# A minibinder along the strand edge of a DUF3868 protein

The target was a DUF3868 domain-containing protein from Alistipes, and the sequence used may represent one domain of it.

Target sequence: MGVKCKLGELRGELQRVRLNLAGCKGVDTLHMRINVYAMRGDRIRKNLLAEPVYFSVPASEADKTTTVDLRPYEIFVRGDFLISVENLTHMPAGAKYWIRARLLARTYTRDTSQAPWKMRKAGVGLSVDVLVEPE

Its site was built mainly from beta strands, with an edge available for backbone pairing. Facing it was a 70-residue minibinder.

Starting binder: VELSDGFDFDFAPFRDPDGEGRAEVRIDGRVYVLVRVSDDELELLDEDGNVVATLTEDADLDAEVLVQPV

The two are predicted to dock like this:
């Protein structure tokens, strides 16, 4: 899952990402990772991270806003970029979680981590808040 | 600057419009099924399977999406 962020002609440093889970069942902790990709228009370019940012959400906190501090990673962005959030948790049968999303028109999906990204004019996207400190 | 608007990405469980890629969503506490009809169009179904909304590029609707293992 990912969100395209638009800075227009601005540049800056990523500060944090906020996302909102709406409960989970069948797991004690959700294990997730963030990657950041440069973009040109709708084309996804290189990963801007040397390694992914990992974070965990305990089930007891899976109905609250999760804030991931990105300042330690010194991530610099310009124009358009993609933030991806991936669930790495082993999910046994009957395990599930809910996440806030926007029912929006344009989305980017891929079938596997090795497949090319496909753009669709209508889709369901991750609802996140991204803070960038302008240079 | 805070970036809360933009293009969002599809969830992995939400598939192409062959009918296998369905997502359960909650909107204001009520459960619906979201179905991809085409690259340009989604449909929102109620519990009886009736289409209660058609979502296109201009839609802006907050929801909670169920994520399960495939």
């Amino acid at each position: 899952m990912g969100v395209k962020c638009k800075l227009g002609e601005l540049r800056g440093e990523l500060q944090r990402v906020r996302l909102n889970l709406a409960g989970c069942k069948g797991v004690d902790t959700l294990h997730m990772r963030i990657n950041v990709y440069a973009m040109r228009g709708d084309r996804i370019r290189k990963n801007l991270l040397a390694e992914p940012v990992y974070f965990s959400v305990p089930a007891s906190e899976a109905d609250k806003t999760t804030t991931v501090d990105l300042r330690p990673y010194e991530i610099f962005v310009r124009g358009d970029f993609l933030i991806s959030v991936e669930n790495l948790t082993h999910m046994p049968a009957g395990a599930k979680y809910w996440i806030r999303a926007r029912l929006l028109a344009r989305t980017y999906t891929r079938d596997t981590s090795q497949a090319p990204w496909k753009m669709r004019k209508a889709g369901v996207g991750l609802s996140v808040d991204v803070l960038v400190e302008p240079e | 600057v805070e970036l809360s608007d933009g293009f969002d990405f599809d969830f992995a469980p939400f598939r192409d419009p062959d009918g296998e890629g369905r997502a359960e969503v909650r909107i204001d506490g009520r459960v619906y099924v979201l179905v991809r009809v085409s690259d340009d169009e989604l449909e929102l179904l109620d519990e009886d399977g009736n289409v209660v909304a058609t979502l296109t590029e201009d839609a802006d609707l907050d929801a909670e999406v169920l994520v399960q293992p495939v």

Every structure and binding outcome here was computed rather than measured.

At the start, the binder's fifth strand ran along the target's Y97 to L103, while its neighbouring strands and loops met the target's R120 to V124. We'll compare each candidate with the incumbent, the best design up to that point. Residues belong to the binder unless assigned to the target.

## The N-terminal loop and the fifth strand

The first candidate, F11N/E64D, was predicted to be a worse binder than the starting design. F11, in the N-terminal loop, had nestled against the target's M1, I99 and V124 to L126, while E64, on the fifth strand, touched the target's A22. Trading an aromatic ring for a small amide may have cost packing, but the candidate could not be placed reliably, and neither swap was tested alone.

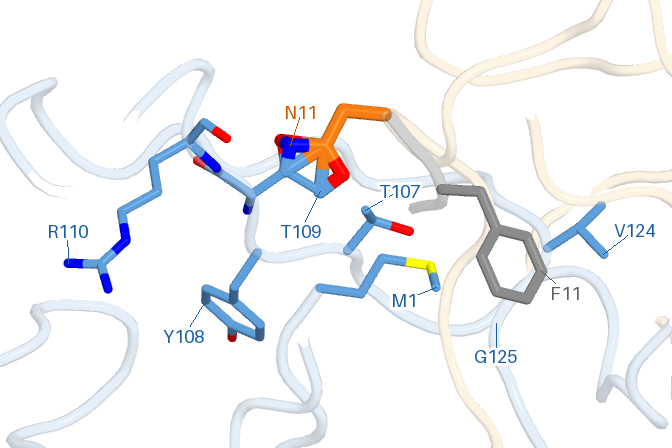
F11N is shown near the target's M1, T109 and V124, with the old side chain gray, the new one orange and target residues blue. Each close-up shows one of several predicted models, with close polar atoms joined by dashes; some don't hold up in repeat predictions, and the text doesn't count them.

For D8S/T56F, the predicted change in binding was a decrease. Both were loop positions: D8 had only grazed the target, and T56 had no consistent contact. No dependable arrangement emerged for the candidate, and the old contacts did not explain the loss.

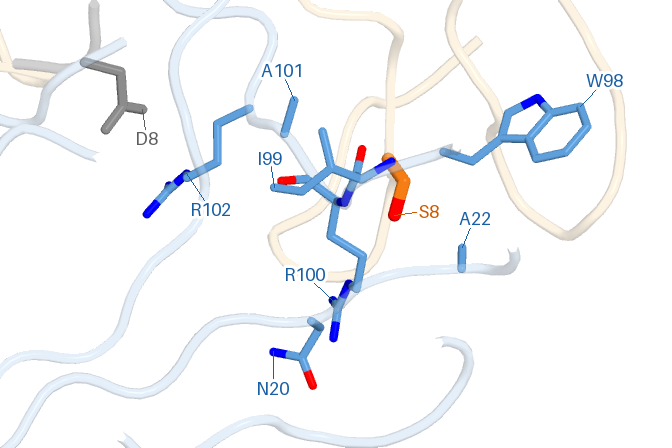
D8S is laid onto the earlier pose, with the target's N20, A22 and W98 to R102.

With E2I/Q68Y, the complex was modelled as less tightly bound than the incumbent's. In the terminal loops, E2 had formed a salt bridge with the target's R16, and Q68 had rested against the target's K96. Isoleucine cannot keep a salt bridge, which may have mattered, although the new contacts were uncertain.

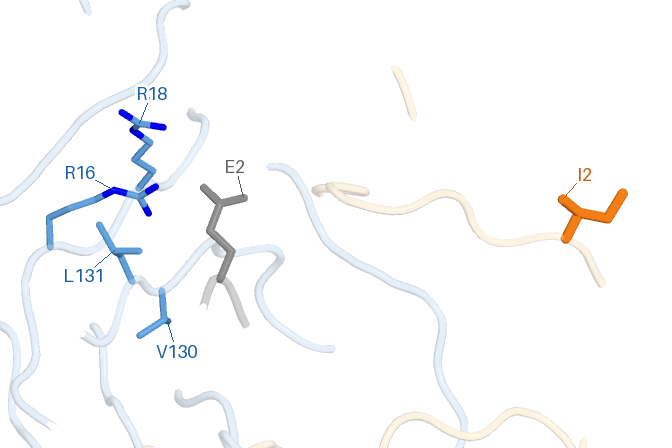
E2I is overlaid on the earlier pose beside the target's R16, R18 and V130.

It seemed from the prediction that E24K/D62E/V67M left affinity higher, and this became the incumbent. On the fifth strand, D62 had made a salt bridge with the target's R100. The longer E62 lay against the target's R100 and R102 and hydrogen-bonded to its S127. M67 preserved valine's backbone bond and packing with the target's Y97. Position 24, on the first strand, still only brushed the target's W98, which E64 now also contacted. Glutamate's extra reach plausibly helped, but three swaps shared the result.

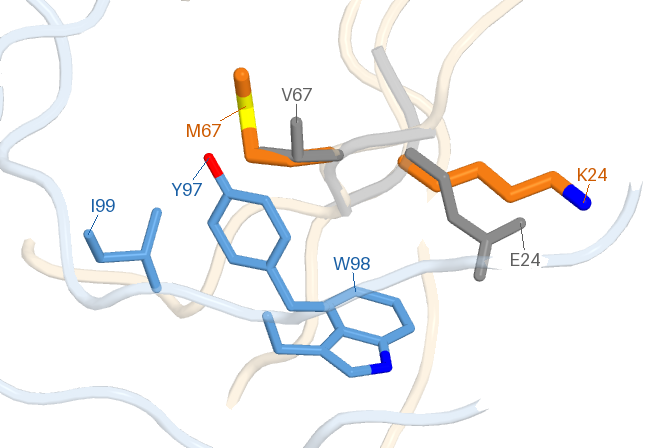
V67M and E24K appear with the target's Y97, W98 and I99.

Next came the loop swaps F9D/F11N/D60E, and predicted binding worsened sharply. F9 had contacted the target's V85, F11 the patch around the target's I99 and V124, and D60 had paired with the target's R102. The candidate found no convincing placement. Losing two aromatic rings together may have left the loop too little hydrophobic surface.

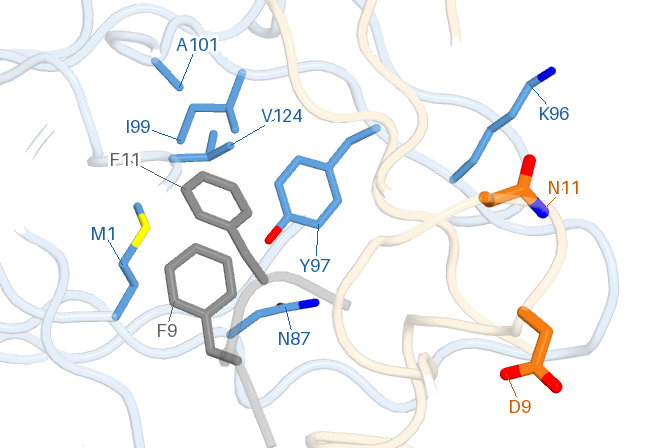
F9D and F11N are superimposed on the earlier pose near the target's M1, N87, I99 and V124.

The D8E/V25P/L55M candidate was expected to bind far less strongly than the incumbent. D8 had sat near a like charge, the target's E86, and L55, on the fourth strand, had leaned on the target's L103 and L104. V25 hardly met the target, but proline removes a backbone hydrogen-bond donor and could have disturbed the first strand. Without a trustworthy pose, that remained a guess.

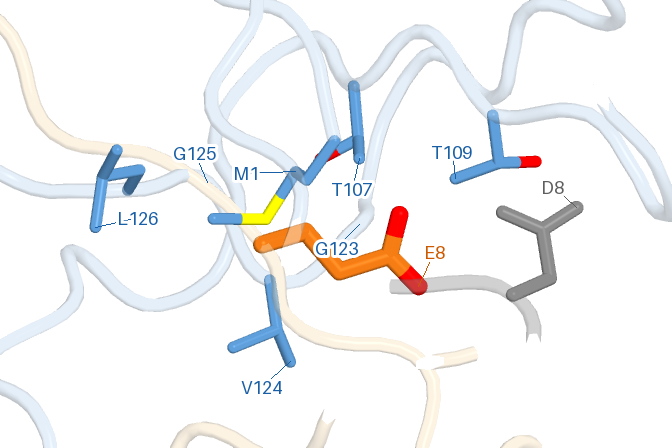
D8E is mapped onto the earlier pose with the target's M1, T107, T109 and V124.

F11N/A59S was predicted to be a better binder than the incumbent, and both swaps were kept. N11 gave up phenylalanine's hydrophobic contacts and only skimmed the target's N87, while loop position 59 lost its faint touch on the target's L103 and L104. Elsewhere, E62 gained packing with the target's A101, and V65 with its V124, although D10 and L55 each lost a contact. The benefit may therefore have been indirect. F11N had appeared in two losing candidates, yet here the ring was dispensable.

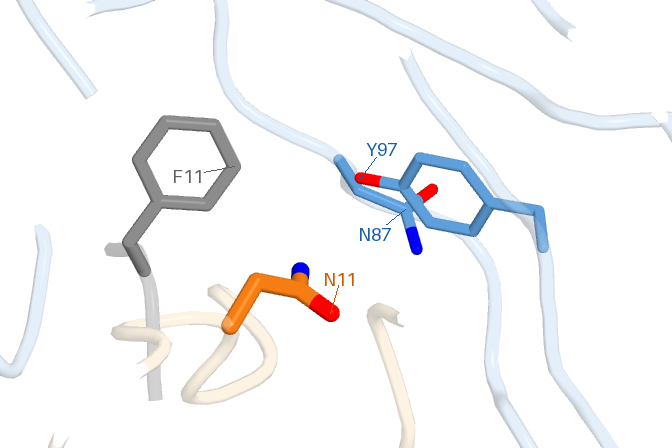
F11N is drawn with the target's N87 and Y97, the old binder laid onto the new pose.

## Side chains along the paired strands

For R15Y/R26Y/A63L, the computed change in binding was a large decrease. R15, in a loop, had no lasting target contact. R26, on the first strand, had hydrogen-bonded to the backbone of the target's A22 and lain against its W98. A63 had paired with the target's A101, its methyl group beside the target's L103. Tyrosine may have lost arginine's bond, or leucine may have crowded the paired strands; the modelled pose was too uncertain to say.

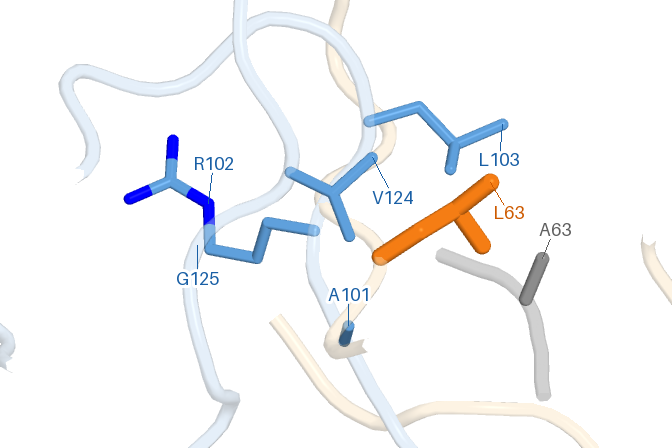
A63L is set onto the earlier pose among the target's A101, L103 and V124.

The F9W/E62W complex was predicted to hold together far less tightly than the incumbent's. By now, F9 made a backbone bond with the target's N87 and touched its L88. E62 had a salt bridge to the target's R100 and a hydrogen bond to its S127. A bulky, neutral indole probably suited that basic patch poorly, though no reliable pose showed what either tryptophan did.

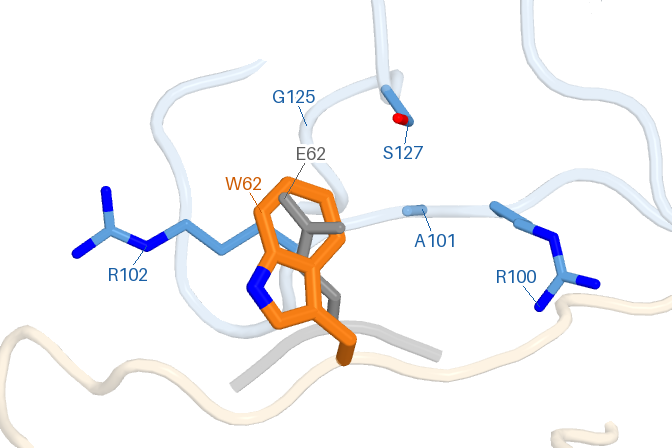
E62W is shown with the target's R100, R102 and S127.

E41Y/M67T appeared to leave modelled affinity much lower. E41, on the third strand, had been marginal to the interface, whereas M67 lay against the target's M1, Y97 and I99. Short, polar threonine might have filled that hydrophobic space poorly, but the candidate's placement was unresolved, and tyrosine could also have contributed.

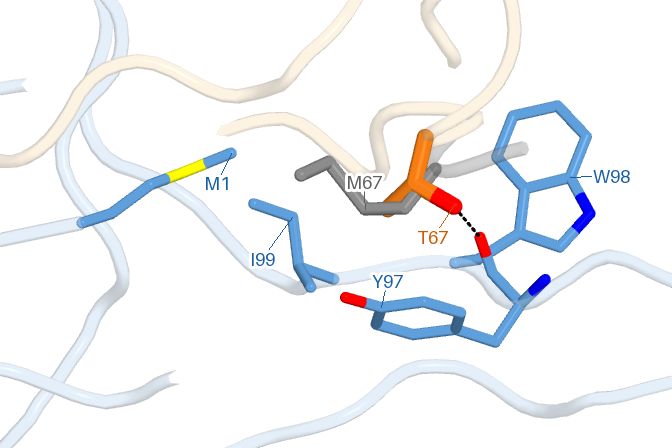
M67T appears beside the target's M1, Y97 and I99.

With E41V/A53R/E64D, predicted binding improved, giving a new incumbent. The pose shifted, and D64 kept glutamate's packing against the target's A22 and W98 while adding a salt bridge to its R100. V41 only grazed the target, and position 53, on the fourth strand, remained without steady contact. A second acid beside that arginine was the most visible explanation, although E64D was never isolated and had also been in the first, losing candidate.

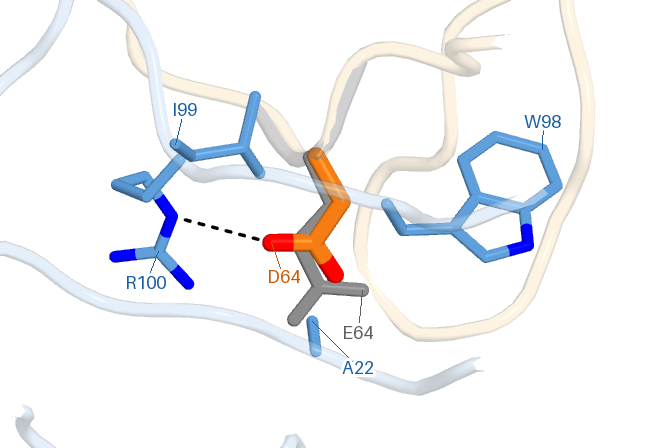
E64D is drawn with the target's A22, W98 and R100.

The R15G/R26Y candidate was computed to bind much less strongly than the incumbent. Y26 still lay against the target's W98 but lost the hydrogen bond to its A22. The binder shifted, and E62 lost its salt bridge to the target's R100 and its packing on the target's A101 and R102. This suggested that arginine helped hold the strands in position. However, both R26Y candidates also replaced R15, which might have mattered to the fold without contacting the target.

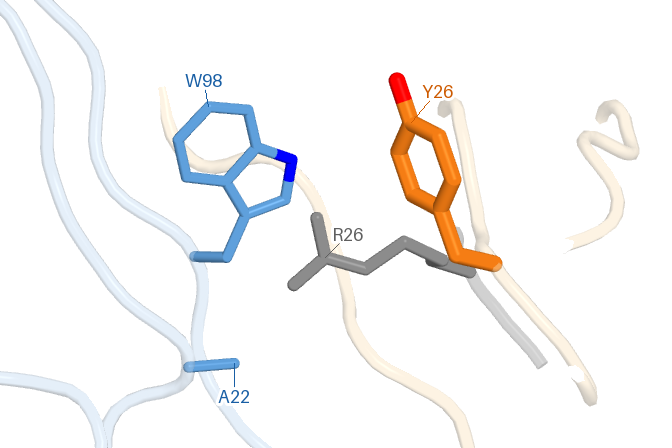
R26Y is shown beside the target's A22 and W98.

## The flanking loops and the third strand

A12S/G21E was predicted to be a better binder than the incumbent and took its place. Neither loop position had held a steady contact before. Now S12 brushed the target's T109, and E21 formed a salt bridge with the target's R120. D39 also paired with that arginine, while L3 gained packing against the target's L88, and L42 against its G123. Better charge pairing was a likely contributor.

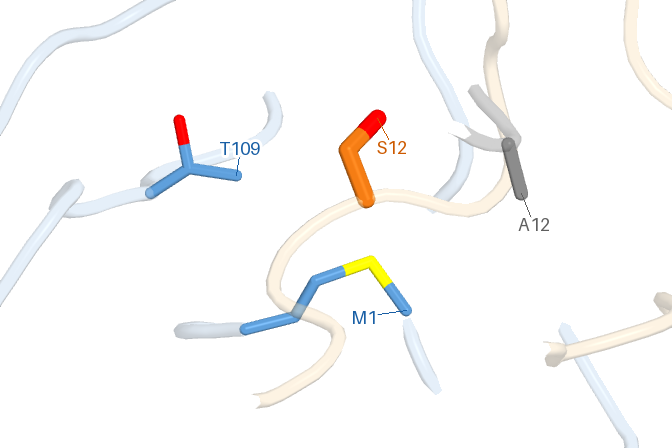
A12S appears with the target's M1 and T109, the old binder overlaid on the new pose.

For L3P/V31I, there was essentially no predicted change in binding, so the incumbent stayed. Proline exchanged leucine's contacts with the target's Y54 and L88 for one with its P52. I31, on the second strand, newly reached the target's W98. E2 picked up the target's Y37 and R110, and F9 made a backbone bond with its D111. Gains and losses may have cancelled.

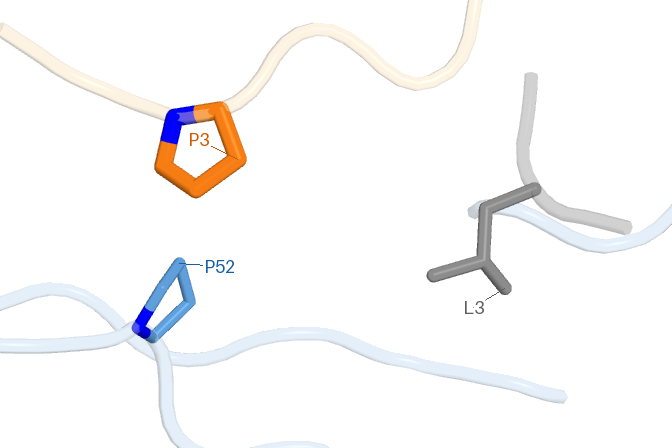
L3P is shown with the target's P52, the old binder superimposed on the new pose.

The L3K/D10V/L42I complex was modelled as less tightly bound than the incumbent's. K3 lost leucine's hydrophobic contacts. On the third strand, I42 kept the target's L104 and A122 but lost its G123. V10, in the loop, gained contacts with the target's M91 and Y97, apparently too little compensation, since S59 also lost a hydrogen bond to the target's L103 and M67 left its M1.

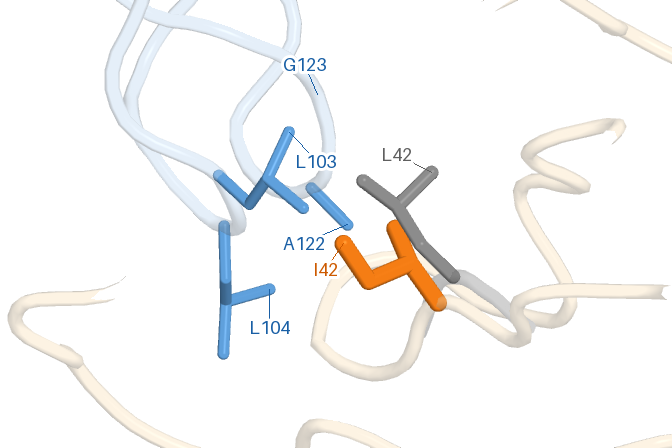
L42I is drawn among the target's L103, L104, A122 and G123.

E21M/L42F/E62A seemed to leave predicted affinity far lower. M21 could not keep the salt bridge to the target's R120, and R36 and D39 lost their contacts with that arginine too. F42, like isoleucine, missed the target's G123. A62 surrendered the bonds to the target's R100 and S127. Removing acids from two basic patches probably hurt, though each swap's share was unknown.

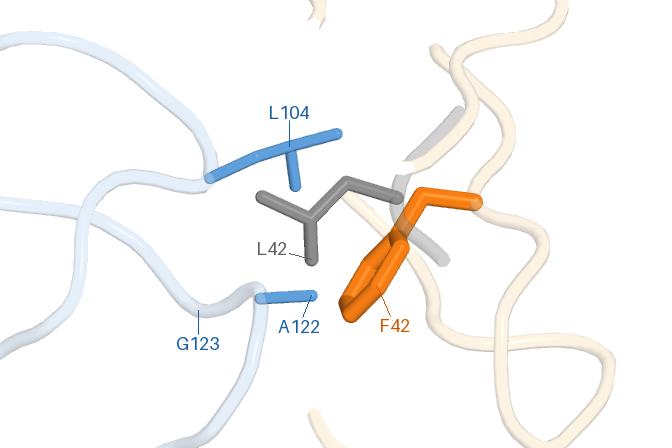
L42F appears with the target's L104, A122 and G123.

## The whole interface

The best design was the one reached with A12S/G21E. It carried F11N/A12S/G21E/E24K/E41V/A53R/A59S/D62E/E64D/V67M and was predicted to bind far better than the start.

Final binder: VELSDGFDFDNSPFRDPDGEERAKVRIDGRVYVLVRVSDDVLELLDEDGNVVRTLTEDSDLEADVLMQPV

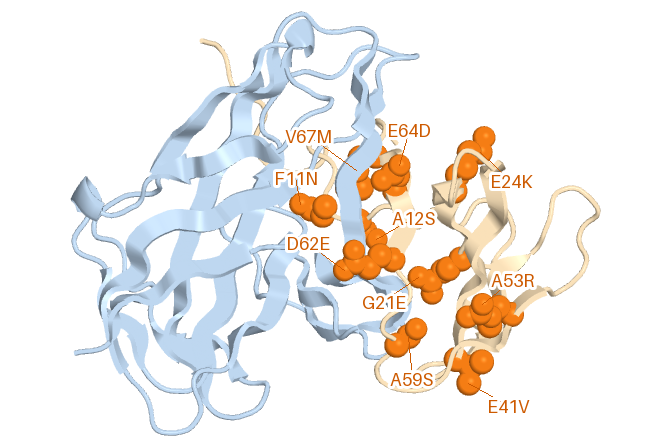
The final complex is shown with the target pale blue, the binder pale orange and side chains that differ from the start as orange spheres.

So what did this target want? The predictions favored a backbone ladder, with binder positions 61, 63, 65 and 67 bonded to the target's L103, A101, I99 and Y97. Around it they favored a small side chain at 63, a hydrophobic one at 67, and leucines at 42 and 55 beside the target's L104. Arginine at 26 combined packing on the target's W98 with a hydrogen bond to its A22. Acids suited the target's arginines: E62 and D64 faced its R100, while E21 and D39 faced its R120.

The N-terminal loop was more adaptable, accepting asparagine at 11 and proline at 3 in some combinations. The predictions disfavored candidates that removed the acid at 62, put tyrosine at 26, enlarged 63, reshaped L42, made 67 short and polar, or placed proline in the first strand. Because every swap came with others, each of those preferences remained an inference.